# Designing an antibody against an Eggerthellaceae Se/S carrier-like protein

How does an antibody grip a surface where acidic and basic side chains sit among hydrophobic ones? Burying a charge costs it its water, so the binder must supply polar partners while still covering the nonpolar patches. That is the problem posed by this target, a putative Se/S carrier protein-like domain-containing protein from Eggerthellaceae.

Target sequence: MADGPKAVIVTFHTNTEAMKCGDVCKRHGIAGRLVSIPRDISAGCGYAWRTEAAELDRFLTFLERQSIEHEAVHLRSL

Starting antibody Fv: VH: EVQLVQSGPELKKPGASVKVSCKASGYTFTDYLMNWVRQAPGQGLEWMGWIDTESGKPTYADDFKGRFVFSLDTSVSTAYLQISSLKAEDTAVYYCERRSFSGNWGQGTLVTVSS VL: DIQVTQSPSSLSASVGDRVTITCITSTDNVQLPNWYQQKPGKVPKLLISGDDFLRPGVPSRFSGSGSGTDFTLTISSLQPEDVATYYCLQTRFRGTTFGQGTKVEIK

All structures and binding outcomes here are computed, not measured. H: and L: mark the antibody's heavy and light chains, each numbered sequentially, and unprefixed residues belong to the target. Each step is compared with the best design so far, which carries on unless a replacement is named.

At the start, the heavy chain faces the helical residues D57, R58, T61, E64 and R65, while the light chain follows the stretch from E69 to L75.

## Step 1: H:F101Y + L:D51W

Does H:F101Y + L:D51W weaken the predicted interaction?

Result: No, it is essentially unaffected. In CDR-H3, tyrosine covers L56, L60 and V73 as phenylalanine did, but loses the backbone hydrogen bond to D57. In CDR-L2, tryptophan gives up the hydrogen bond to H74 and only grazes V73. H:Y32 gains contact with R58, so gains and losses may cancel.

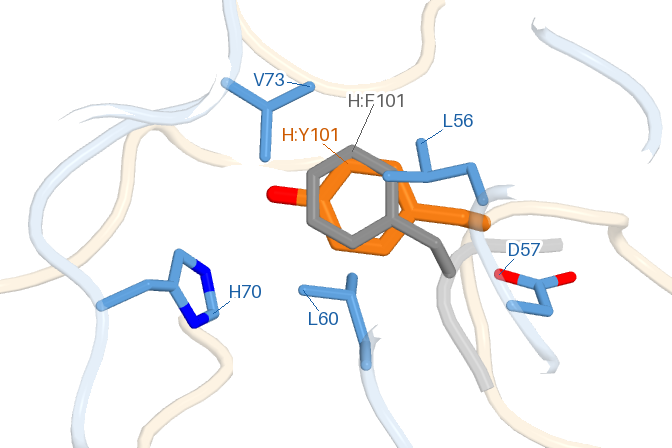
H:F101Y near L56, D57, L60 and V73, with the old side chain gray, the new one orange and target residues blue. In every panel, a dashed line is a polar contact in that particular model; only those that persist from model to model count as bonds in the text.

## Step 2: H:L33E + L:N29G

Is H:L33E + L:N29G expected to enhance or reduce affinity?

Result: It is expected to reduce it. H:L33, in CDR-H1, rests against T61 and E64, and glutamate puts a negative charge beside the acidic E64. Glycine in CDR-L1 removes a hydrogen bond to H13. Either change could be responsible.

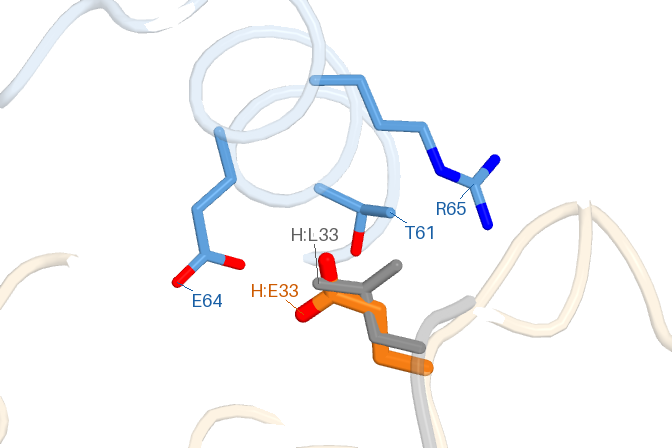
H:L33E with T61, E64 and R65.

## Step 3: H:S102N

Would H:S102N hurt how this binder sticks to the target?

Result: No, the prediction shows no real effect. Serine and asparagine are both small hydrogen-bond donors, and each bonds to D57 from CDR-H3.

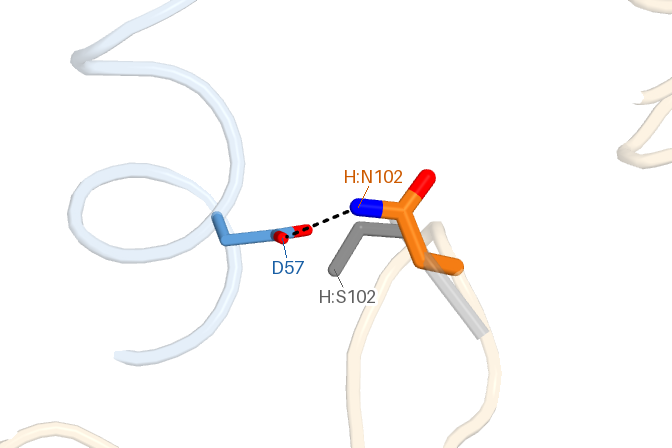
H:S102N beside D57.

## Step 4: H:R99N + L:F53W

After H:R99N + L:F53W, is the binder predicted to bind more or less avidly?

Result: More avidly, and this becomes the best design so far. CDR-H3 trades a salt bridge with E64 for asparagine's hydrogen bonds to T61 and the D57 backbone. The larger CDR-L2 ring keeps L75 but leaves L56 and V73 for K6 and A53.

The pose shifts too, bringing H:W50 against E64 and letting the H:L33 backbone bond to T61. A short polar side chain may seat the helix better, though neither mutation is tested alone.

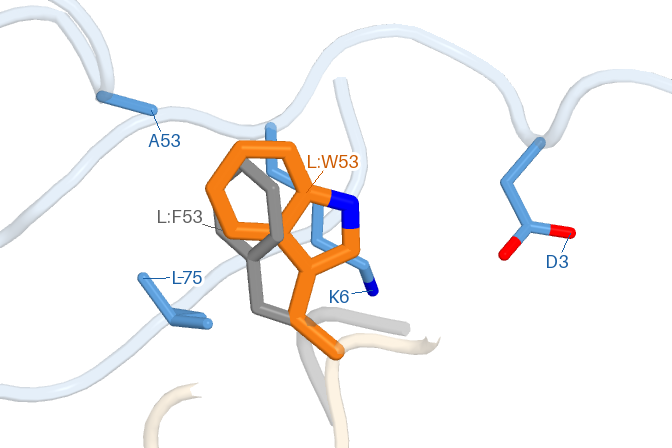
L:F53W with K6, A53 and L75, the old binder laid onto the new pose.

## Step 5: L:F93Y

Is L:F93Y best classed as affinity-enhancing, affinity-reducing or affinity-neutral?

Result: Affinity-reducing, by prediction. The CDR-L3 ring extends its reach from E69 to S67 and I68. However, L:Q31 loses its backbone hydrogen bond with V73, and L:W53 leaves K6. The local gain may come at the cost of the fit elsewhere.

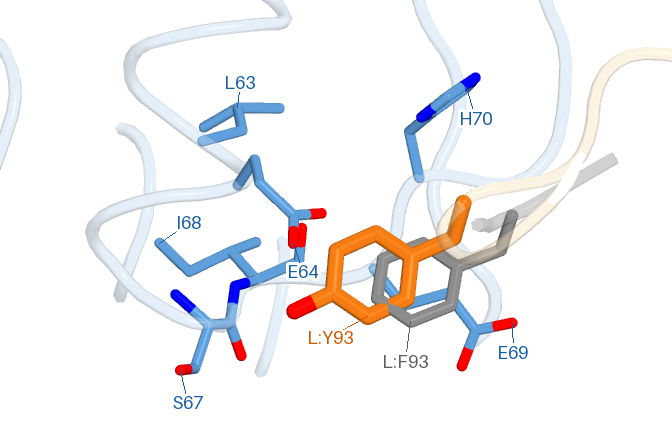
L:F93Y with S67, I68 and E69.

## Step 6: H:L33T + L:S49I

Does H:L33T + L:S49I weaken the modelled interaction?

Result: Yes, it does. Threonine still touches T61 but offers less nonpolar surface and lacks the backbone hydrogen bond. The framework isoleucine reaches V73. Elsewhere, H:R98 gains a salt bridge with D57, while hydrogen bonds from H:T53 to R65 and H:F101 to D57 disappear. The cost cannot be assigned to either mutation.

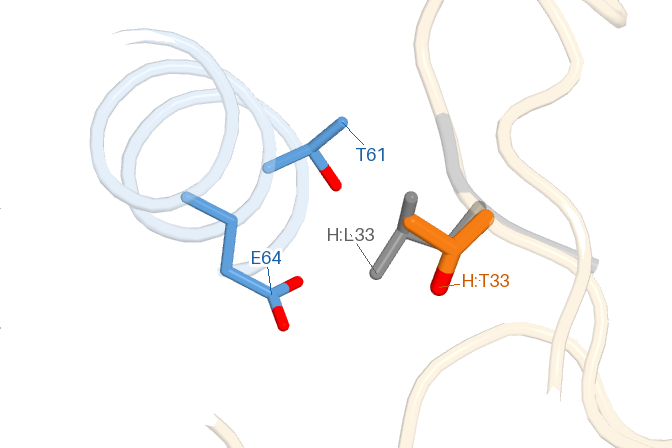
H:L33T with T61 and E64.

## Step 7: H:S102N + L:F93W

Should we expect H:S102N + L:F93W to raise or lower affinity?

Result: It is expected to raise it, and both mutations join the best design so far. Asparagine keeps the backbone hydrogen bond to D57, though not serine's side-chain bond. Tryptophan spreads over S67, I68 and E69, as tyrosine did, but without the accompanying losses.

Since H:S102N was neutral in step 3, the broad indole is the likelier contributor, although that test used an earlier design.

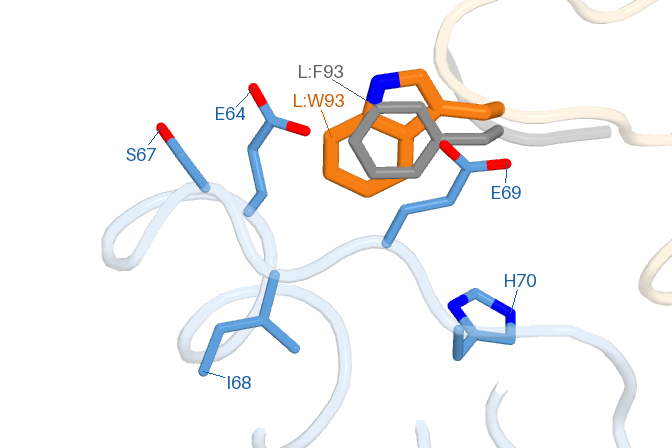
L:F93W with E64, S67, I68 and E69.

## Step 8: H:L33I

Would H:L33I hurt the binder's hold?

Result: No, predicted binding stays about the same. Isoleucine remains against T61, although the backbone hydrogen bond goes, as does one from L:Q31 to H70. Keeping leucine's nonpolar bulk may be enough.

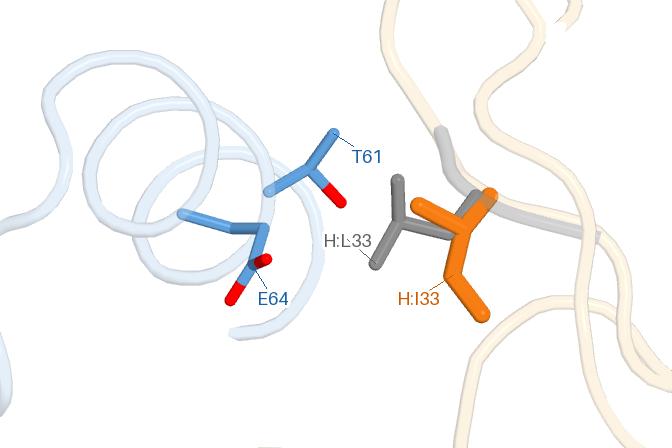
H:L33I with T61 and E64.

## Step 9: H:S100M + L:R94N

After H:S100M + L:R94N, does the modelled binder hold on more or less avidly?

Result: Far less avidly, it seems. Methionine, like serine, only brushes D57. In CDR-L3, L:R94 forms a salt bridge with E64, whereas the shorter, neutral asparagine makes no lasting contact. L:W93 also slips off S67 and I68. The lost charge pair is the likelier cause, though it is not isolated.

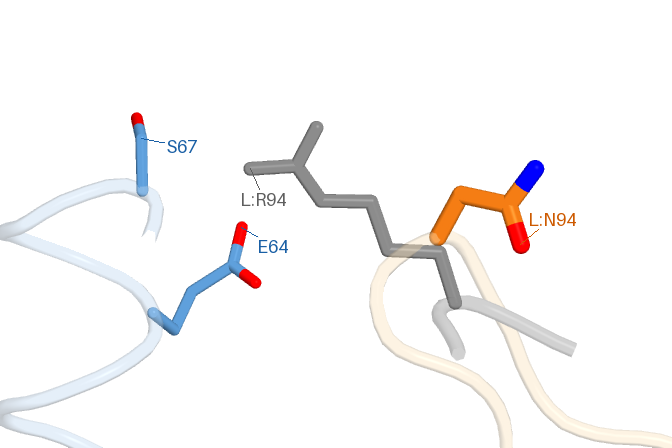
L:R94N with E64 and S67.

## Step 10: H:L33A

Which describes H:L33A: affinity-enhancing, affinity-reducing or affinity-neutral?

Result: Strongly affinity-reducing in the prediction, with no reliable placement of the antibody. Alanine's methyl group probably cannot fill the space against T61 that leucine and isoleucine occupy.

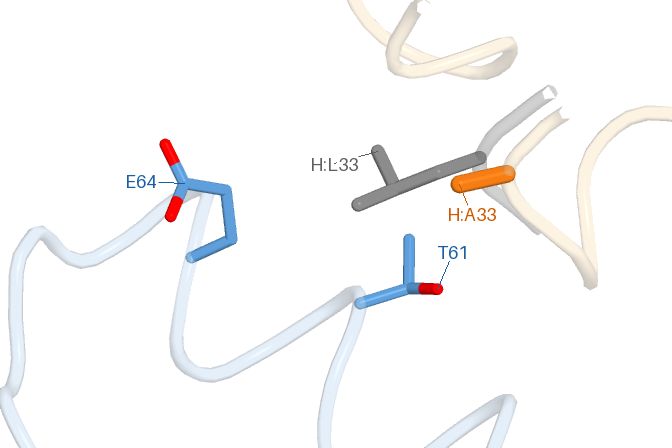
H:L33A with T61 and E64, the variant laid onto the earlier design's pose.

## Step 11: H:D52F + H:N102Y

Does H:D52F + H:N102Y weaken the computed interaction?

Result: Yes, severely, leaving the binding mode uncertain. Phenylalanine cannot keep the CDR-H2 salt bridge with R65, and tyrosine puts a large ring where asparagine's backbone bonds to D57. Lost charge pairing, crowding or both could be at work.

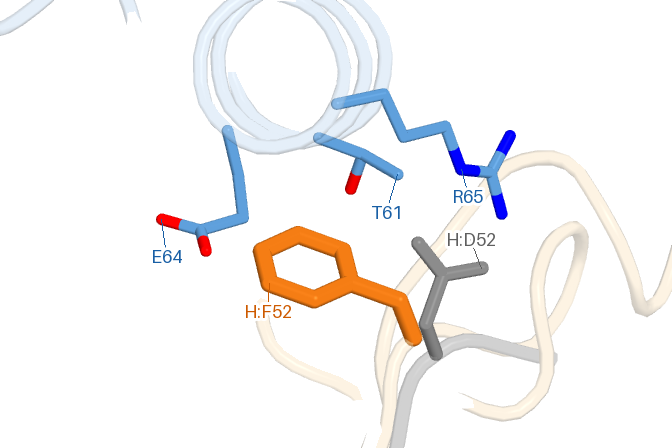
H:D52F with T61, E64 and R65, the variant laid onto the earlier design's pose.

## Step 12: H:N102Q + L:R94Y

Is H:N102Q + L:R94Y expected to be enhancing or reducing?

Result: It is expected to reduce affinity greatly, and no dependable complex emerges. Glutamine lengthens the side chain beside D57, while tyrosine removes the positive charge facing E64. The parallel with step 9 points to L:R94, without excluding a cost from glutamine.

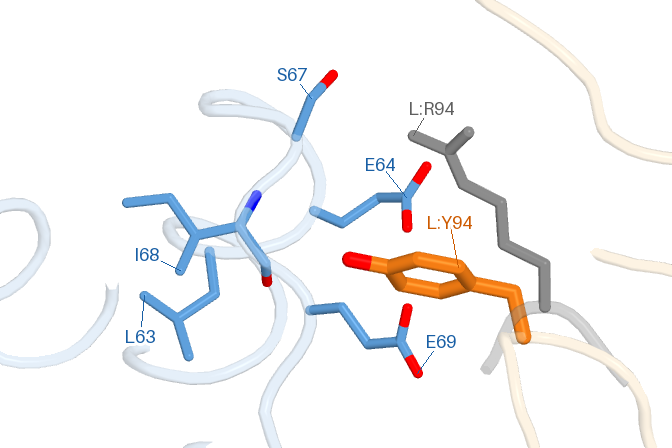
L:R94Y with E64, S67 and E69, the variant laid onto the earlier design's pose.

## Step 13: H:N99K + L:S49Y

Would H:N99K + L:S49Y hurt how well the binder sticks?

Result: Yes, it is predicted to hurt. Lysine abandons the hydrogen bonds to D57 and T61 and scarcely reaches E64, while H:D31 and H:Y32 lose contact with R58. The framework tyrosine finds L60 and V73, but the pair is still a net loss.

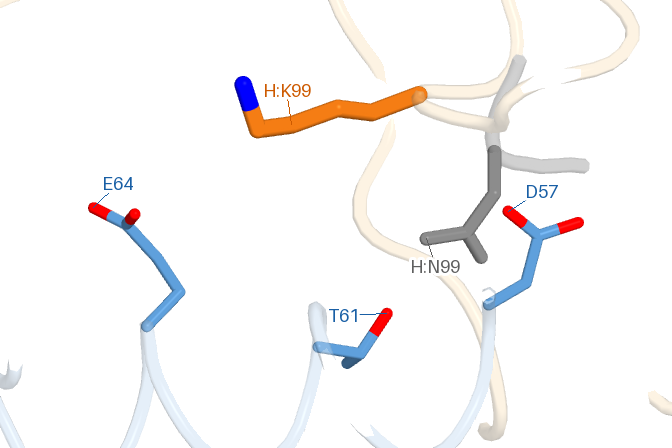
H:N99K with D57, T61 and E64.

## Step 14: L:L32N

With L:L32N, is predicted binding more or less avid?

Result: Less avid. This CDR-L1 leucine lies against V73, whereas polar asparagine finds no stable partner. Neighboring L:Q31 loses its hydrogen bonds to the H70 and V73 backbones, suggesting that the hydrophobic contact helps hold the loop along the target's strand.

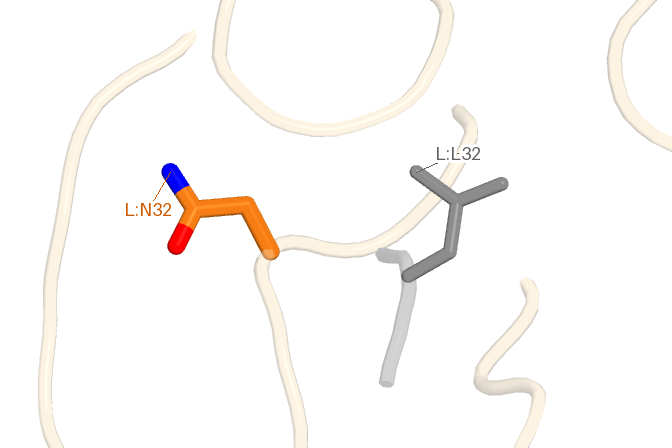
L:L32N, the old binder laid onto the new pose, with no target residue near enough to draw.

## Step 15: H:N99R + H:N102S

Does H:N99R + H:N102S count as affinity-enhancing, affinity-reducing or affinity-neutral?

Result: Affinity-reducing, as computed. Both starting residues return, but arginine only skims D57 and E64, without its original salt bridge, and serine hardly meets D57. Together with step 13, this suggests that the shifted pose suits a compact amide at H:99 better than a long cation.

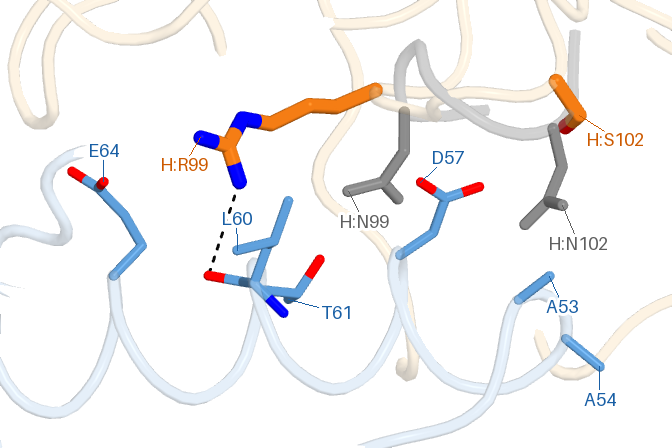
H:N99R + H:N102S with D57, T61 and E64.

## Step 16: H:D52L

Does H:D52L weaken the predicted interaction?

Result: Yes, drastically, and the antibody cannot be placed with confidence. Leucine is close to aspartate in size but cannot form its salt bridge with R65. This single mutation supports lost charge pairing as an explanation for step 11 too.

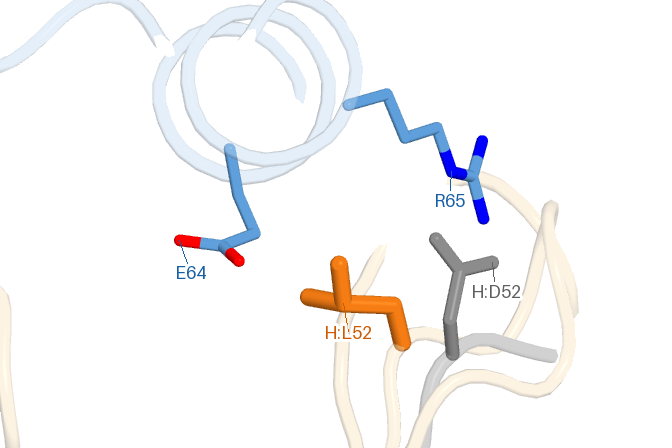
H:D52L with E64 and R65, the variant laid onto the earlier design's pose.

## Step 17: H:Y32F

Is H:Y32F expected to enhance or reduce affinity?

Result: It is expected to do neither. The CDR-H1 ring lies against D57 and R58 with or without its hydroxyl, which therefore seems dispensable.

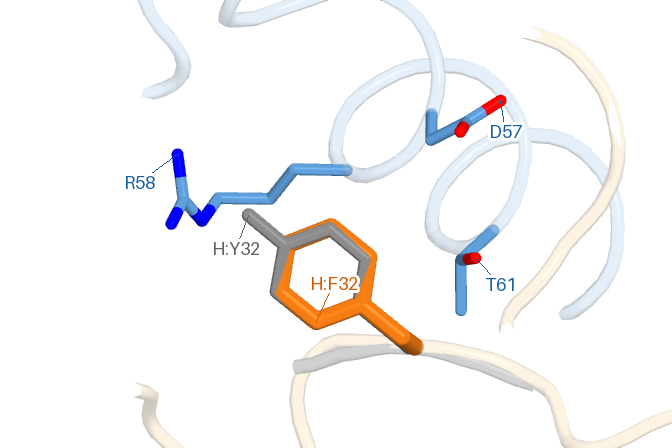
H:Y32F with D57, R58 and T61.

## Step 18: L:P33R

Would L:P33R hurt the binder's grip?

Result: No, it is predicted to help, and it joins the best design so far. Neither residue makes sustained contact with the target, so contacts do not explain the gain. Replacing the rigid proline might let CDR-L1 settle differently, but that is conjecture.

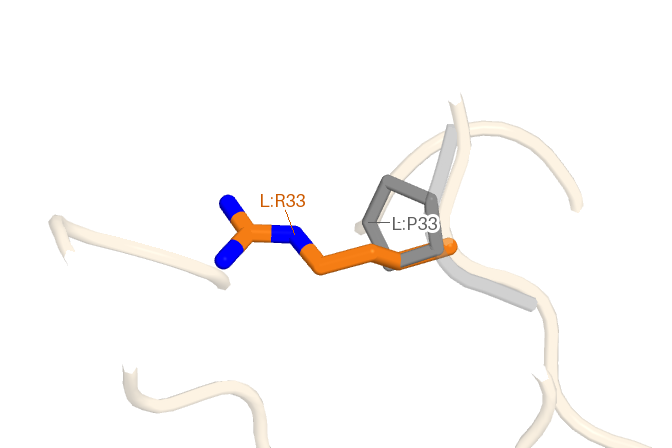
L:P33R, with no target residue near enough to draw.

## What this target wants from a binder

The best design overall carries H:R99N + H:S102N + L:F53W + L:F93W + L:P33R. Its interface is confidently modelled, and it is predicted to bind far better than the start.

Final design: VH: EVQLVQSGPELKKPGASVKVSCKASGYTFTDYLMNWVRQAPGQGLEWMGWIDTESGKPTYADDFKGRFVFSLDTSVSTAYLQISSLKAEDTAVYYCERNSFNGNWGQGTLVTVSS VL: DIQVTQSPSSLSASVGDRVTITCITSTDNVQLRNWYQQKPGKVPKLLISGDDWLRPGVPSRFSGSGSGTDFTLTISSLQPEDVATYYCLQTRWRGTTFGQGTKVEIK

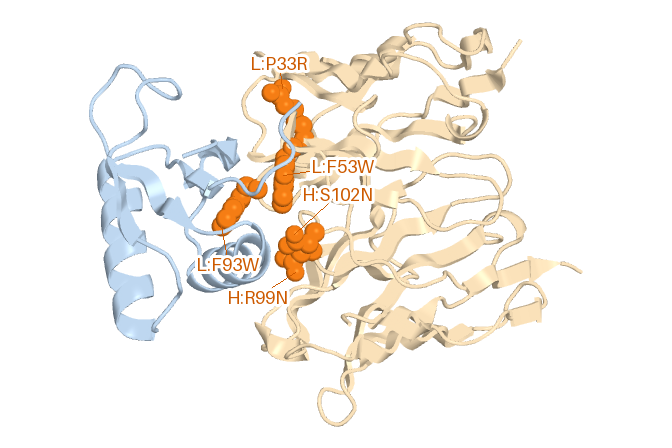
The final complex, with the target pale blue, the binder pale orange and side chains that differ from the start as orange spheres.

The predictions favor complementary charges along the helix: acidic H:D52, alongside H:E54, against R65, and basic L:R94 against E64. Near D57 and T61, they favor compact polar residues, with asparagine at H:99 and asparagine or serine at H:102.

Nonpolar bulk supports these pairings: leucine or isoleucine at H:33 against T61, and leucine at L:32 against V73, beside the hydrogen bonds of L:Q31. Aromatic rings at H:32, H:101, L:53 and L:93 cover the surrounding surface, with tryptophan at the last two in the favored design. Arginine is preferred to proline at L:33, for unclear reasons.

The predictions argue against neutralizing H:52 or L:94, shrinking H:33, making L:32 polar, or placing tyrosine at L:93. With less certainty, because the mutations came in pairs, they also disfavor an acid at H:33, long cations at H:99, and larger residues at H:102 or L:49.